Q: Which surface of the target, a DUF7768 domain-containing protein from Lachnospiraceae, does this nanobody cover?

A: Mainly its C-terminal end, where a helix, a strand and neighbouring loops mix charged and hydrophobic side chains. All structures and binding effects here are model predictions, not experimental findings.

Q: Here is the target: MKIIYICSPYHAGSEKILKRNIEYAKELTREILLRGDAAITVHLYMTQCLSEENEKERNIGLTAGMDILRRCDGIIVGEKFGISEGMSKEIRCAKDGNMTIEYRD

And the starting binder: QVQLQESGGGLVQAGGSLRLSCAVSGSIYKIYDMGWYRQAPGKQREFVASISSSGSALYRDSVKGRFTISRDNAKNTVYLQMNSLKPEDTAVYYCNANVSLRDSRGPSYRYWGQGTQVTVSS

Backbone model:
Amino acid sequence: MKIIYICSPYHAGSEKILKRNIEYAKELTREILLRGDAAITVHLYMTQCLSEENEKERNIGLTAGMDILRRCDGIIVGEKFGISEGMSKEIRCAKDGNMTIEYRD
Amino acid sequence: QVQLQESGGGLVQAGGSLRLSCAVSGSIYKIYDMGWYRQAPGKQREFVASISSSGSALYRDSVKGRFTISRDNAKNTVYLQMNSLKPEDTAVYYCNANVSLRDSRGPSYRYWGQGTQVTVSS
């Protein structure tokens, strides 16, 4: 069983787009779970515990997410709705670490 | 059946330039990410640059401002323009791509080229 970090968009300017991003993250999470791997979808749970409007708390979440990513076996990148700046940092981290990388639409 | 072929390597003096090319051939549905890694003798392969299907580029810090990655989706080709080359850039440069063979819901697989030697003399 591998531990796979889920990389997809979260932040949105509207509730409709936020809901879309959450459903997409769930879809990717479901795929990884159904194939027999563990999924780590940090942006689905950390955003319930930390304020995105607080710069210090956003940085705590980003730092913690990056540390979790480095401890995963691989990353799956969902690019259906584009690649955000946050996603780019995660992808760069995975590339620097020679991690397994998968892509989805 | 998917093949990646690098070209453009060679010997160049420090401060010089080279342009690497890598063409992807075979039966492919979509090429997501394309990029370059390098490996010097006795060292681990390291990330150099990558470019997403939408044209978004990432670079290793030590090459930012000196190297430029680009891609031509019509030719399934990625390029690495290497300027202001330094002796520490000497390595075998490997092209890689993440490719889906069947459709957008299918898995992507990572493919590598055989590598091209870049040697920068002082």
């Amino acid at each position: 069983m591998k531990i796979i970090y889920i990389c997809s968009p979260y932040h949105a300017g509207s509730e409709k787009i936020l809901k879309r991003n959450i459903e997409y993250a769930k879809e990717l999470t479901r795929e990884i779970l159904l194939r027999g791997d563990a999924a780590i979808t940090v942006h689905l749970y950390m955003t319930q515990c930390l304020s995105e409007e607080n710069e210090k708390e956003r940085n705590i979440g980003l730092t913690a997410g990056m540390d979790i990513l480095r401890r995963c076996d691989g990353i799956i990148v969902g690019e259906k709705f584009g690649i955000s700046e946050g996603m780019s940092k995660e992808i760069r981290c995975a590339k620097d670490g020679n991690m397994t990388i998968e892509y989805r639409d | 059946q998917v093949q990646l072929q690098e070209s453009g390597g060679g010997l160049v003096q420090a401060g010089g330039s080279l342009r690497l090319s890598c063409a992807v051939s075979g039966s492919i549905y979509k090429i997501y990410d394309m990029g370059w890694y390098r490996q010097a003798p006795g060292k681990q392969r390291e990330f150099v640059a990558s470019i997403s299907s939408s044209g978004s580029a990432l670079y290793r810090d030590s090459v930012k401002g000196r190297f430029t990655i680009s891609r031509d989706n019509a030719k399934n080709t990625v390029y690495l323009q290497m300027n202001s080359l330094k002796p520490e850039d000497t390595a075998v440069y490997y092209c890689n791509a993440n490719v889906s063979l069947r459709d957008s819901r299918g898995p992507s697989y990572r493919y590598w080229g055989q590598g091209t030697q870049v040697t920068v003399s002082s």

Numbering runs sequentially along each chain, with no antibody scheme. Each round edits the best design so far and is compared with it. I'm thinking about D33A/S53N/L58K for the binder. Worth it?

A: Probably not; binding is predicted to fall sharply. Binder Asp33 in CDR1 forms a salt bridge with target Lys95. In CDR2, Ser53 hydrogen-bonds to target Glu79, and Leu58 rests on the target helix at Ile91, Arg92 and Lys95. The variant has no reliable pose, plausibly because it removes an acid and adds a positive charge beside a basic patch.

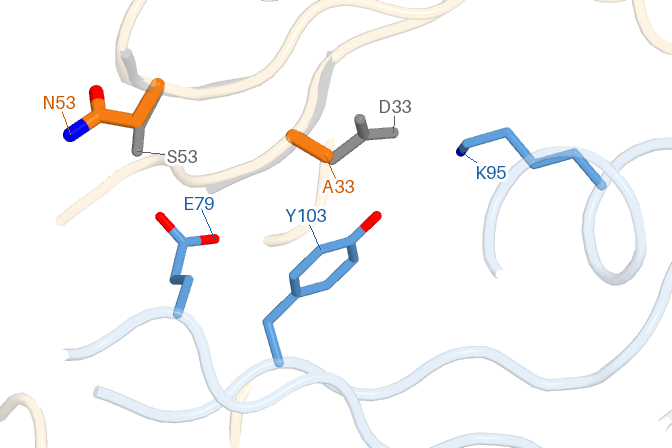
D33A/S53N overlaid on the earlier pose near target Glu79, Lys95 and Tyr103, with old side chains gray, new ones orange and target residues blue. Dashes in these pictures mark polar contacts in a single prediction; some don't hold up in repeat predictions, and the text doesn't count them.

Q: Is binding worse or better with S50T/S104N/P107L?

A: Much worse, by prediction. Binder Ser50 in CDR2 sits against target Lys95, while in CDR3 Ser104 meets target Asp105 and Pro107 grazes target Arg104. No dependable complex emerges. Threonine's extra methyl may crowd the lysine, but the edits can't be separated.

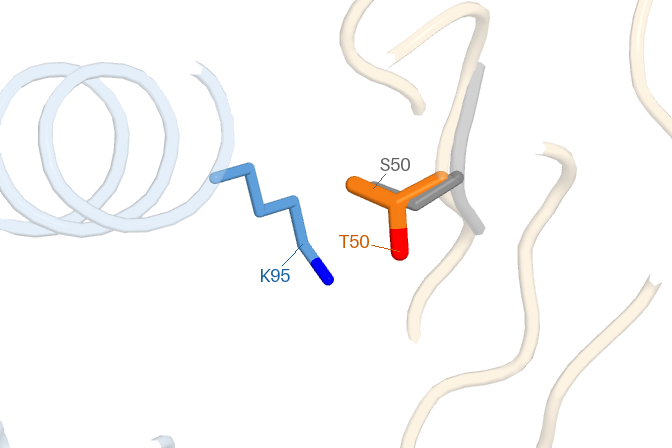
S50T overlaid on the earlier pose beside target Lys95.

Q: Is Y32K/L58F/N98A predicted to bind more strongly?

A: No, it appears far weaker. Binder Tyr32 in CDR1 spans target Glu79, Tyr103, Arg104 and Asp105, and binder Asn98 in CDR3 also leans on that Tyr103. The variant's placement is uncertain; losing the ring and the amide probably strips away much of this contact.

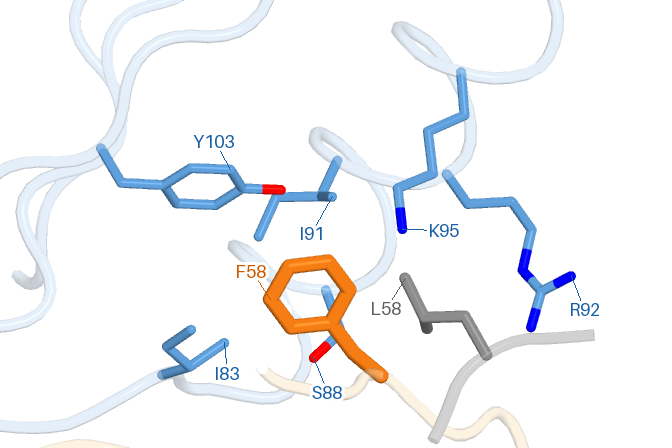
L58F among target Ile91, Arg92 and Lys95.

Q: Would D33N/L58I/N98M outcompete the best design so far?

A: No, it is expected to lose heavily, with no credible pose. Asparagine keeps the shape of binder Asp33 but lacks the charge that pairs with target Lys95, and isoleucine's branching may fit the helix less well than leucine's.

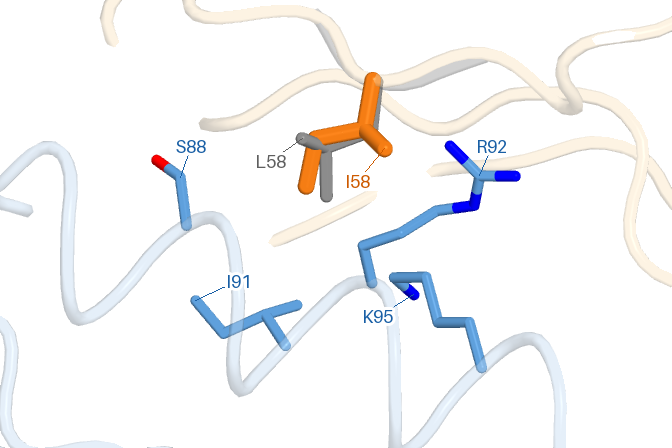
L58I overlaid on the earlier pose near target Ile91, Arg92 and Lys95.

Q: Would Y32N/Y59V count as affinity-maturing?

A: No, predicted affinity erodes badly, and the binder finds no settled position. Binder Tyr59 in CDR2 bonds to target Arg92 through its backbone, which valine could also do. That makes the loss of binder Tyr32's broad ring the likelier cause.

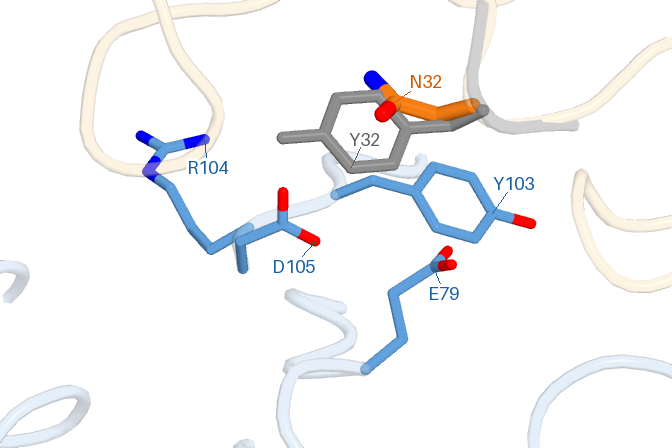
Y32N overlaid on the earlier pose near target Glu79, Tyr103, Arg104 and Asp105.

Q: Rate S50T/S53W/N98Q for binding.

A: Very harmful, the predictions suggest. All three enlarge residues already touching the target, at its Lys95, Glu79 and Tyr103 respectively. No trustworthy pose results, perhaps because tryptophan can't reproduce serine's short hydrogen bond.

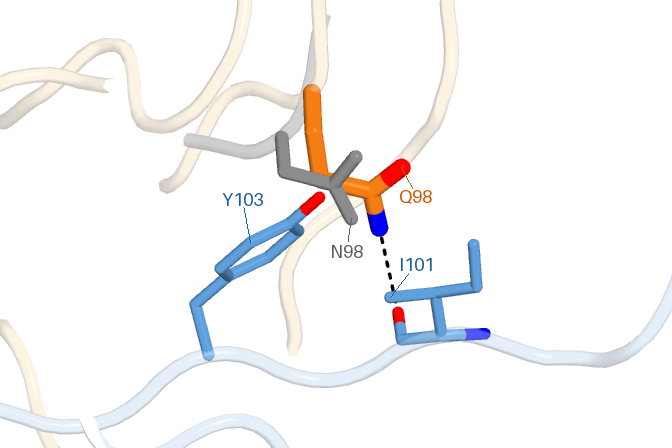
N98Q beside target Ile101 and Tyr103.

Q: Is S56I/G106W worth making?

A: Probably, yes. A gain in binding is predicted, and both edits are kept. Binder Ser56 in CDR2 has no steady contact, whereas isoleucine reaches target Ile83. In CDR3, Gly106 only brushes target Arg104, while tryptophan lies against target Ile32, Arg35, Ile76 and Arg104. Covering more hydrophobic surface may explain the gain. Binder Ser104 loses target Asp105, but framework Lys64 no longer sits near the like charge of target Arg92.

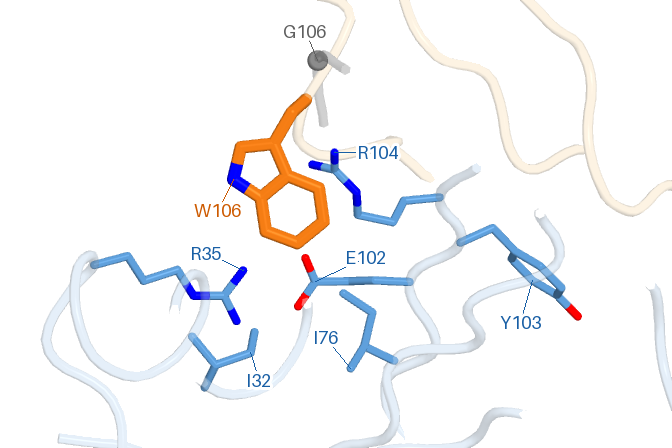
G106W with target Ile32, Arg35, Ile76 and Arg104.

Q: Does D33I/L58F make binding worse or better?

A: Far worse, as modelled, with no convincing complex. Binder Asp33 now hydrogen-bonds to target Tyr103 as well as pairing with target Lys95, and isoleucine can do neither. Phenylalanine may also be too bulky for the helix.

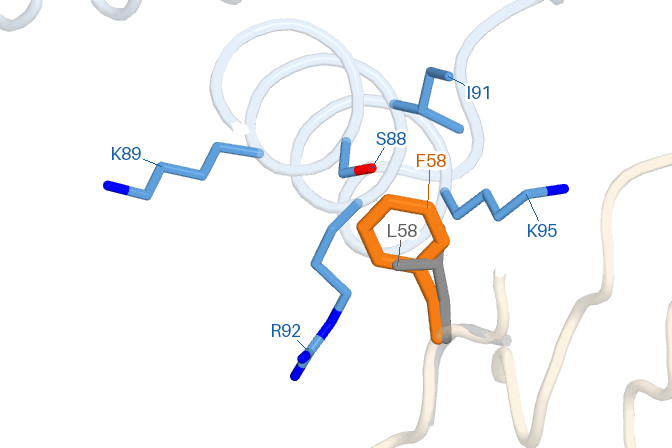
L58F overlaid on the earlier pose near target Ile91, Arg92 and Lys95.

Q: Should we expect stronger binding from S50Q/W106Y/S108F?

A: No, much weaker binding is expected. Binder Ser108 in CDR3 hydrogen-bonds to the backbone of target Tyr103, which a phenylalanine side chain cannot do. Glutamine may crowd target Lys95, and tyrosine offers less surface than tryptophan. The pose is too uncertain to tell which matters.

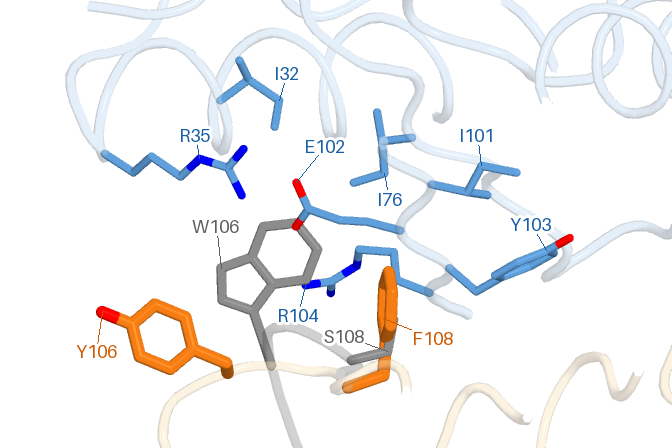
W106Y/S108F overlaid on the earlier pose near target Ile32, Arg35, Tyr103 and Arg104.

Q: Would S50Y/S53F/N98R beat the best design so far?

A: No, it is predicted to fall far behind and cannot be placed with confidence. Two small serines become rings, probably too large for their sites. Arginine also displaces binder Asn98, which now hydrogen-bonds to the backbone of target Ile101.

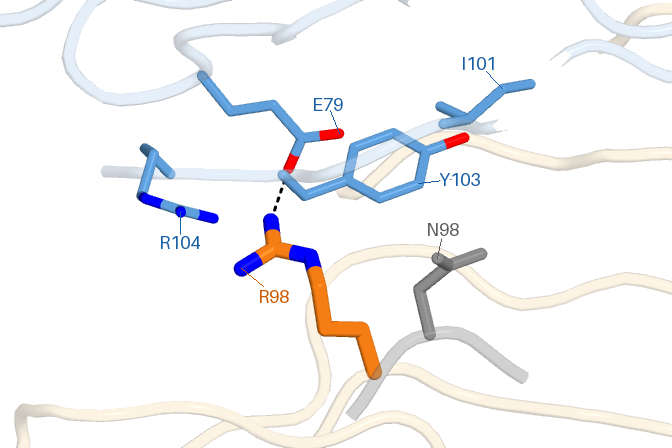
N98R near target Ile101 and Tyr103.

Q: Does W106G/P107V mature affinity?

A: No, computed affinity stays about flat, so the best design so far stands. Glycine gives up tryptophan's contacts with target Ile32, Arg35 and Ile76. Valine settles against target Arg104, where proline only skimmed target Glu102. Either valine compensates or the tryptophan contributes little.

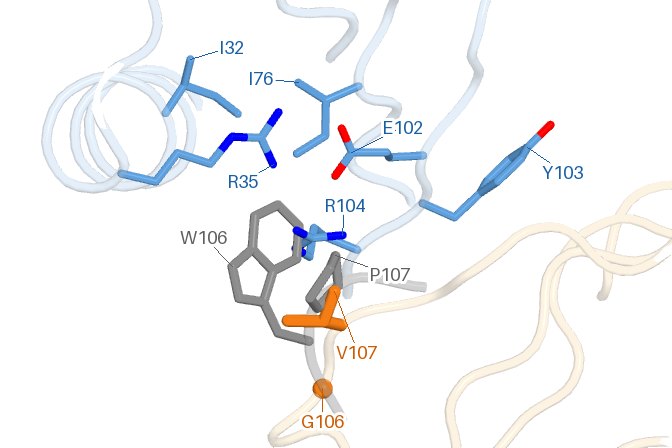
W106G/P107V with target Ile32, Arg35, Ile76 and Arg104.

Q: How do you rate S52L/N98Y/P107V?

A: Beneficial by prediction, and all three carry forward. Binder Ser52 in CDR2 hardly reaches target Ile83, but leucine contacts both it and target Ile91. Binder Tyr98 trades asparagine's backbone bond for packing against target Ile101 and Tyr103. Binder Val107 takes over target Arg104 from Trp106, and binder Ile56 adds target Ser88. Better hydrophobic coverage seems responsible, though no edit can be singled out.

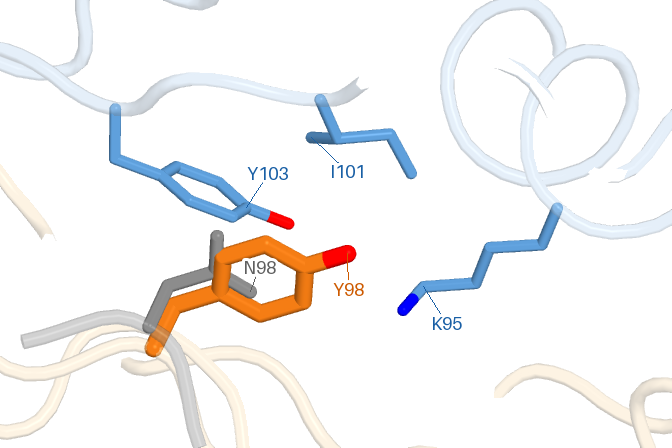
N98Y with target Lys95, Ile101 and Tyr103.

Q: I'm considering S50M/S108M. Worth it?

A: Probably not; a steep drop in binding is predicted, with no clear pose. Methionine lacks the hydroxyl that binder Ser108 offers the backbone of target Tyr103, and it may overfill binder Ser50's space against target Lys95.

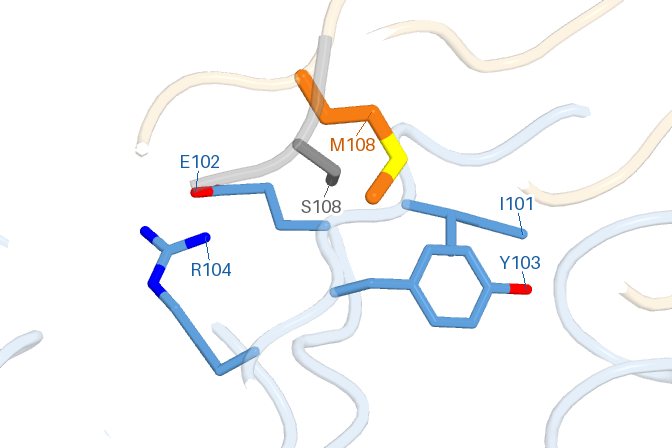
S108M beside target Glu102, Tyr103 and Arg104.

Q: Worse or better with Y32I/S54I?

A: Predicted binding is much worse, and the docking is unresolved. Binder Ser54 in CDR2 scarcely meets target Ile83, so it has little contact to lose. More likely, isoleucine can't replace binder Tyr32's reach from target Glu79 to Asp105.

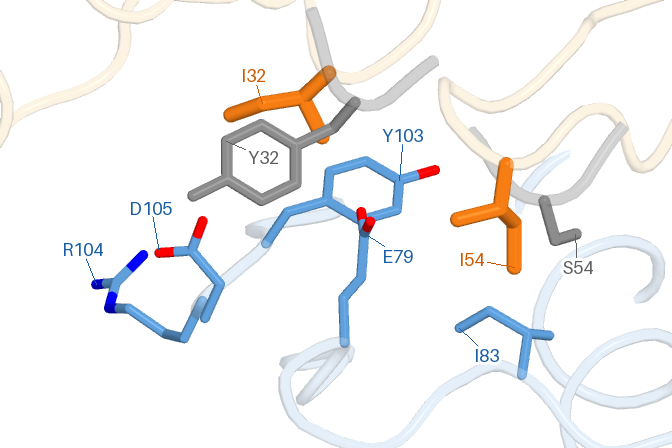
Y32I/S54I near target Glu79, Ile83, Tyr103 and Asp105.

Q: Is A57T/S104R/W106G predicted to bind more strongly?

A: Yes, it appears stronger and becomes the best design so far. Binder positions 57 and 104 have no steady contact before or after, and Trp106 by now only grazes target Arg104. Binder Gly106 makes a backbone-to-backbone hydrogen bond with target Asp105, and binder Ser108 gains one with target Tyr103, although binder Leu52 loses target Ile91. Glycine's flexibility may let CDR3 line up along the target's strand, but the other edits could contribute.

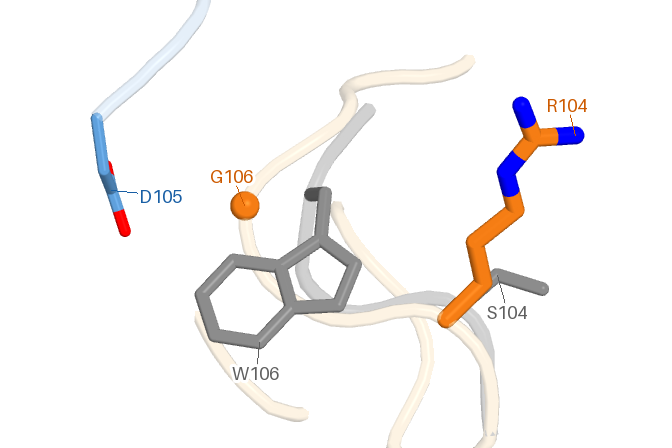
W106G/S104R with target Asp105.

Q: Would Y32H/S54R/L58E outcompete it?

A: No, it is expected to lose by a wide margin. Binder His32 hydrogen-bonds to target Glu79 but loses tyrosine's bond to target Asp105, and binder Arg54 bonds to that glutamate's backbone. Binder Glu58 pairs with target Arg92 and bonds to target Ser88, yet drops target Ile91 and Lys95. CDR3 gains a bond to target Arg104 but loses its packing there and both backbone pairings. The new polar contacts apparently don't repay the losses.

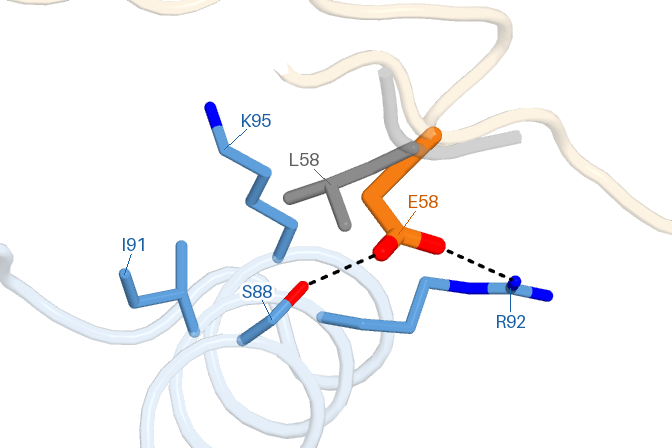
L58E among target Ser88, Ile91, Arg92 and Lys95.

Q: Is L52Y/S108Q an affinity-maturing change?

A: No, modelled affinity erodes severely. Binder Tyr52 extends beyond target Ile83 to Ile91 and hydrogen-bonds to target Tyr103. Binder Gln108 still bonds to that tyrosine's backbone, but the backbone-to-backbone pairing goes, and binder Tyr32 loses target Glu79 and Asp105. The larger side chains may shift their neighbours out of place.

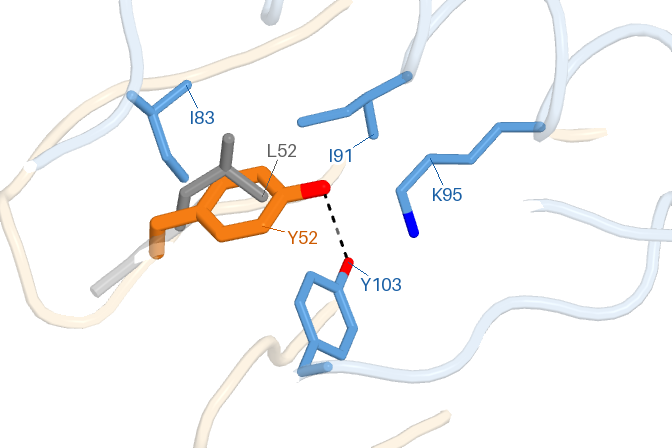
L52Y with target Ile83, Ile91 and Tyr103.

Q: Rate K30N/S53N/I56M.

A: Strongly harmful, by prediction. Binder Lys30 in CDR1 forms salt bridges with target Glu79 and Asp105, which neutral asparagine hardly reaches. Binder Asn53 loses serine's bond to target Glu79, and binder Met56 keeps target Ile83 but not Ser88. Releasing the acidic patch is probably the main cost.

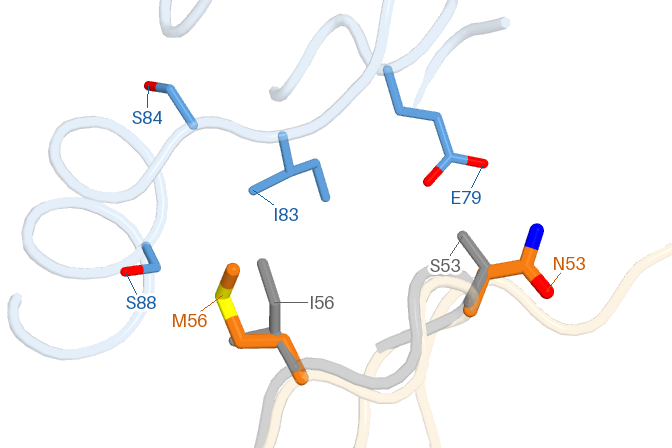
I56M/S53N near target Glu79, Ile83 and Ser88.

Q: And K30Y/D33I/Y98I, is that worth it?

A: Probably not; binding is predicted to fall a long way, leaving no reliable pose. Both CDR1 charges disappear, so their salt bridges can't form, and isoleucine probably covers target Ile101 and Tyr103 less well than binder Tyr98.

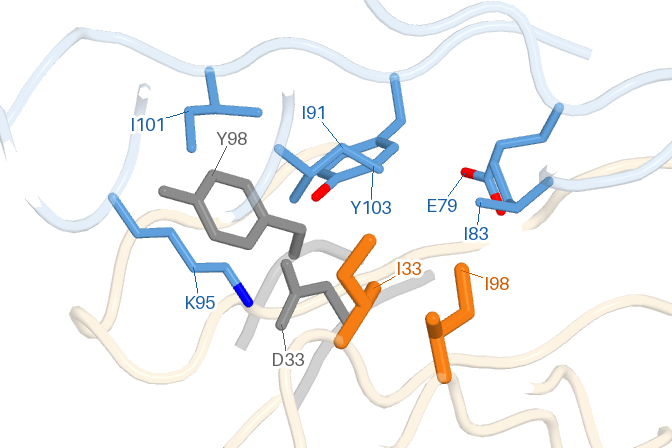
D33I/Y98I overlaid on the earlier pose near target Lys95, Ile101 and Tyr103.

Q: Which design is best overall?

A: The one carrying S52L/S56I/A57T/N98Y/S104R/P107V, with Gly106 restored. It is predicted to bind far better than the start, with a confidently modelled interface.

Its sequence is: QVQLQESGGGLVQAGGSLRLSCAVSGSIYKIYDMGWYRQAPGKQREFVASILSSGITLYRDSVKGRFTISRDNAKNTVYLQMNSLKPEDTAVYYCNAYVSLRDRRGVSYRYWGQGTQVTVSS

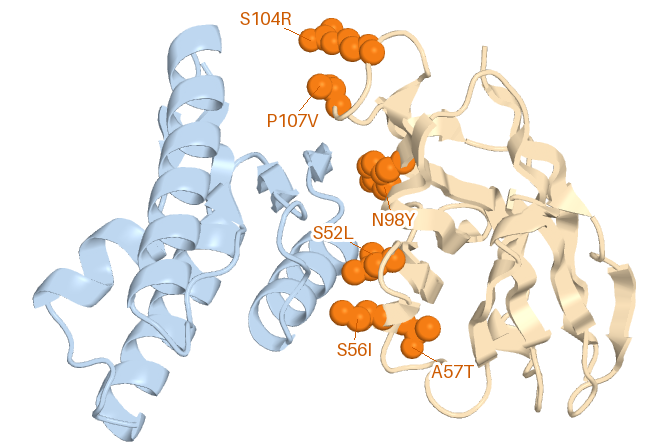
The final complex, with the target pale blue, the binder pale orange and side chains that differ from the start as orange spheres.

Q: So what does this target want from a binder?

A: The predictions favor matched charges: binder Lys30 for target Glu79 and Asp105, binder Asp33 for target Lys95, and framework Asp61 for target Arg92. They favor tyrosines at binder positions 32 and 98 against target Tyr103, with Leu58 and framework Phe47 on the target helix. Around that core, they favor aliphatic side chains, with binder Leu52 and Ile56 on target Ile83 and binder Val107 on target Arg104. Small binder residues Gly106 and Ser108 suit backbone pairing with the target's end.

They disfavor neutralizing the CDR1 charges, replacing binder Tyr32 or Leu58, and enlarging binder Ser50, Ser53 or Ser108. Since every edit came with others, these preferences are inferred from recurring patterns.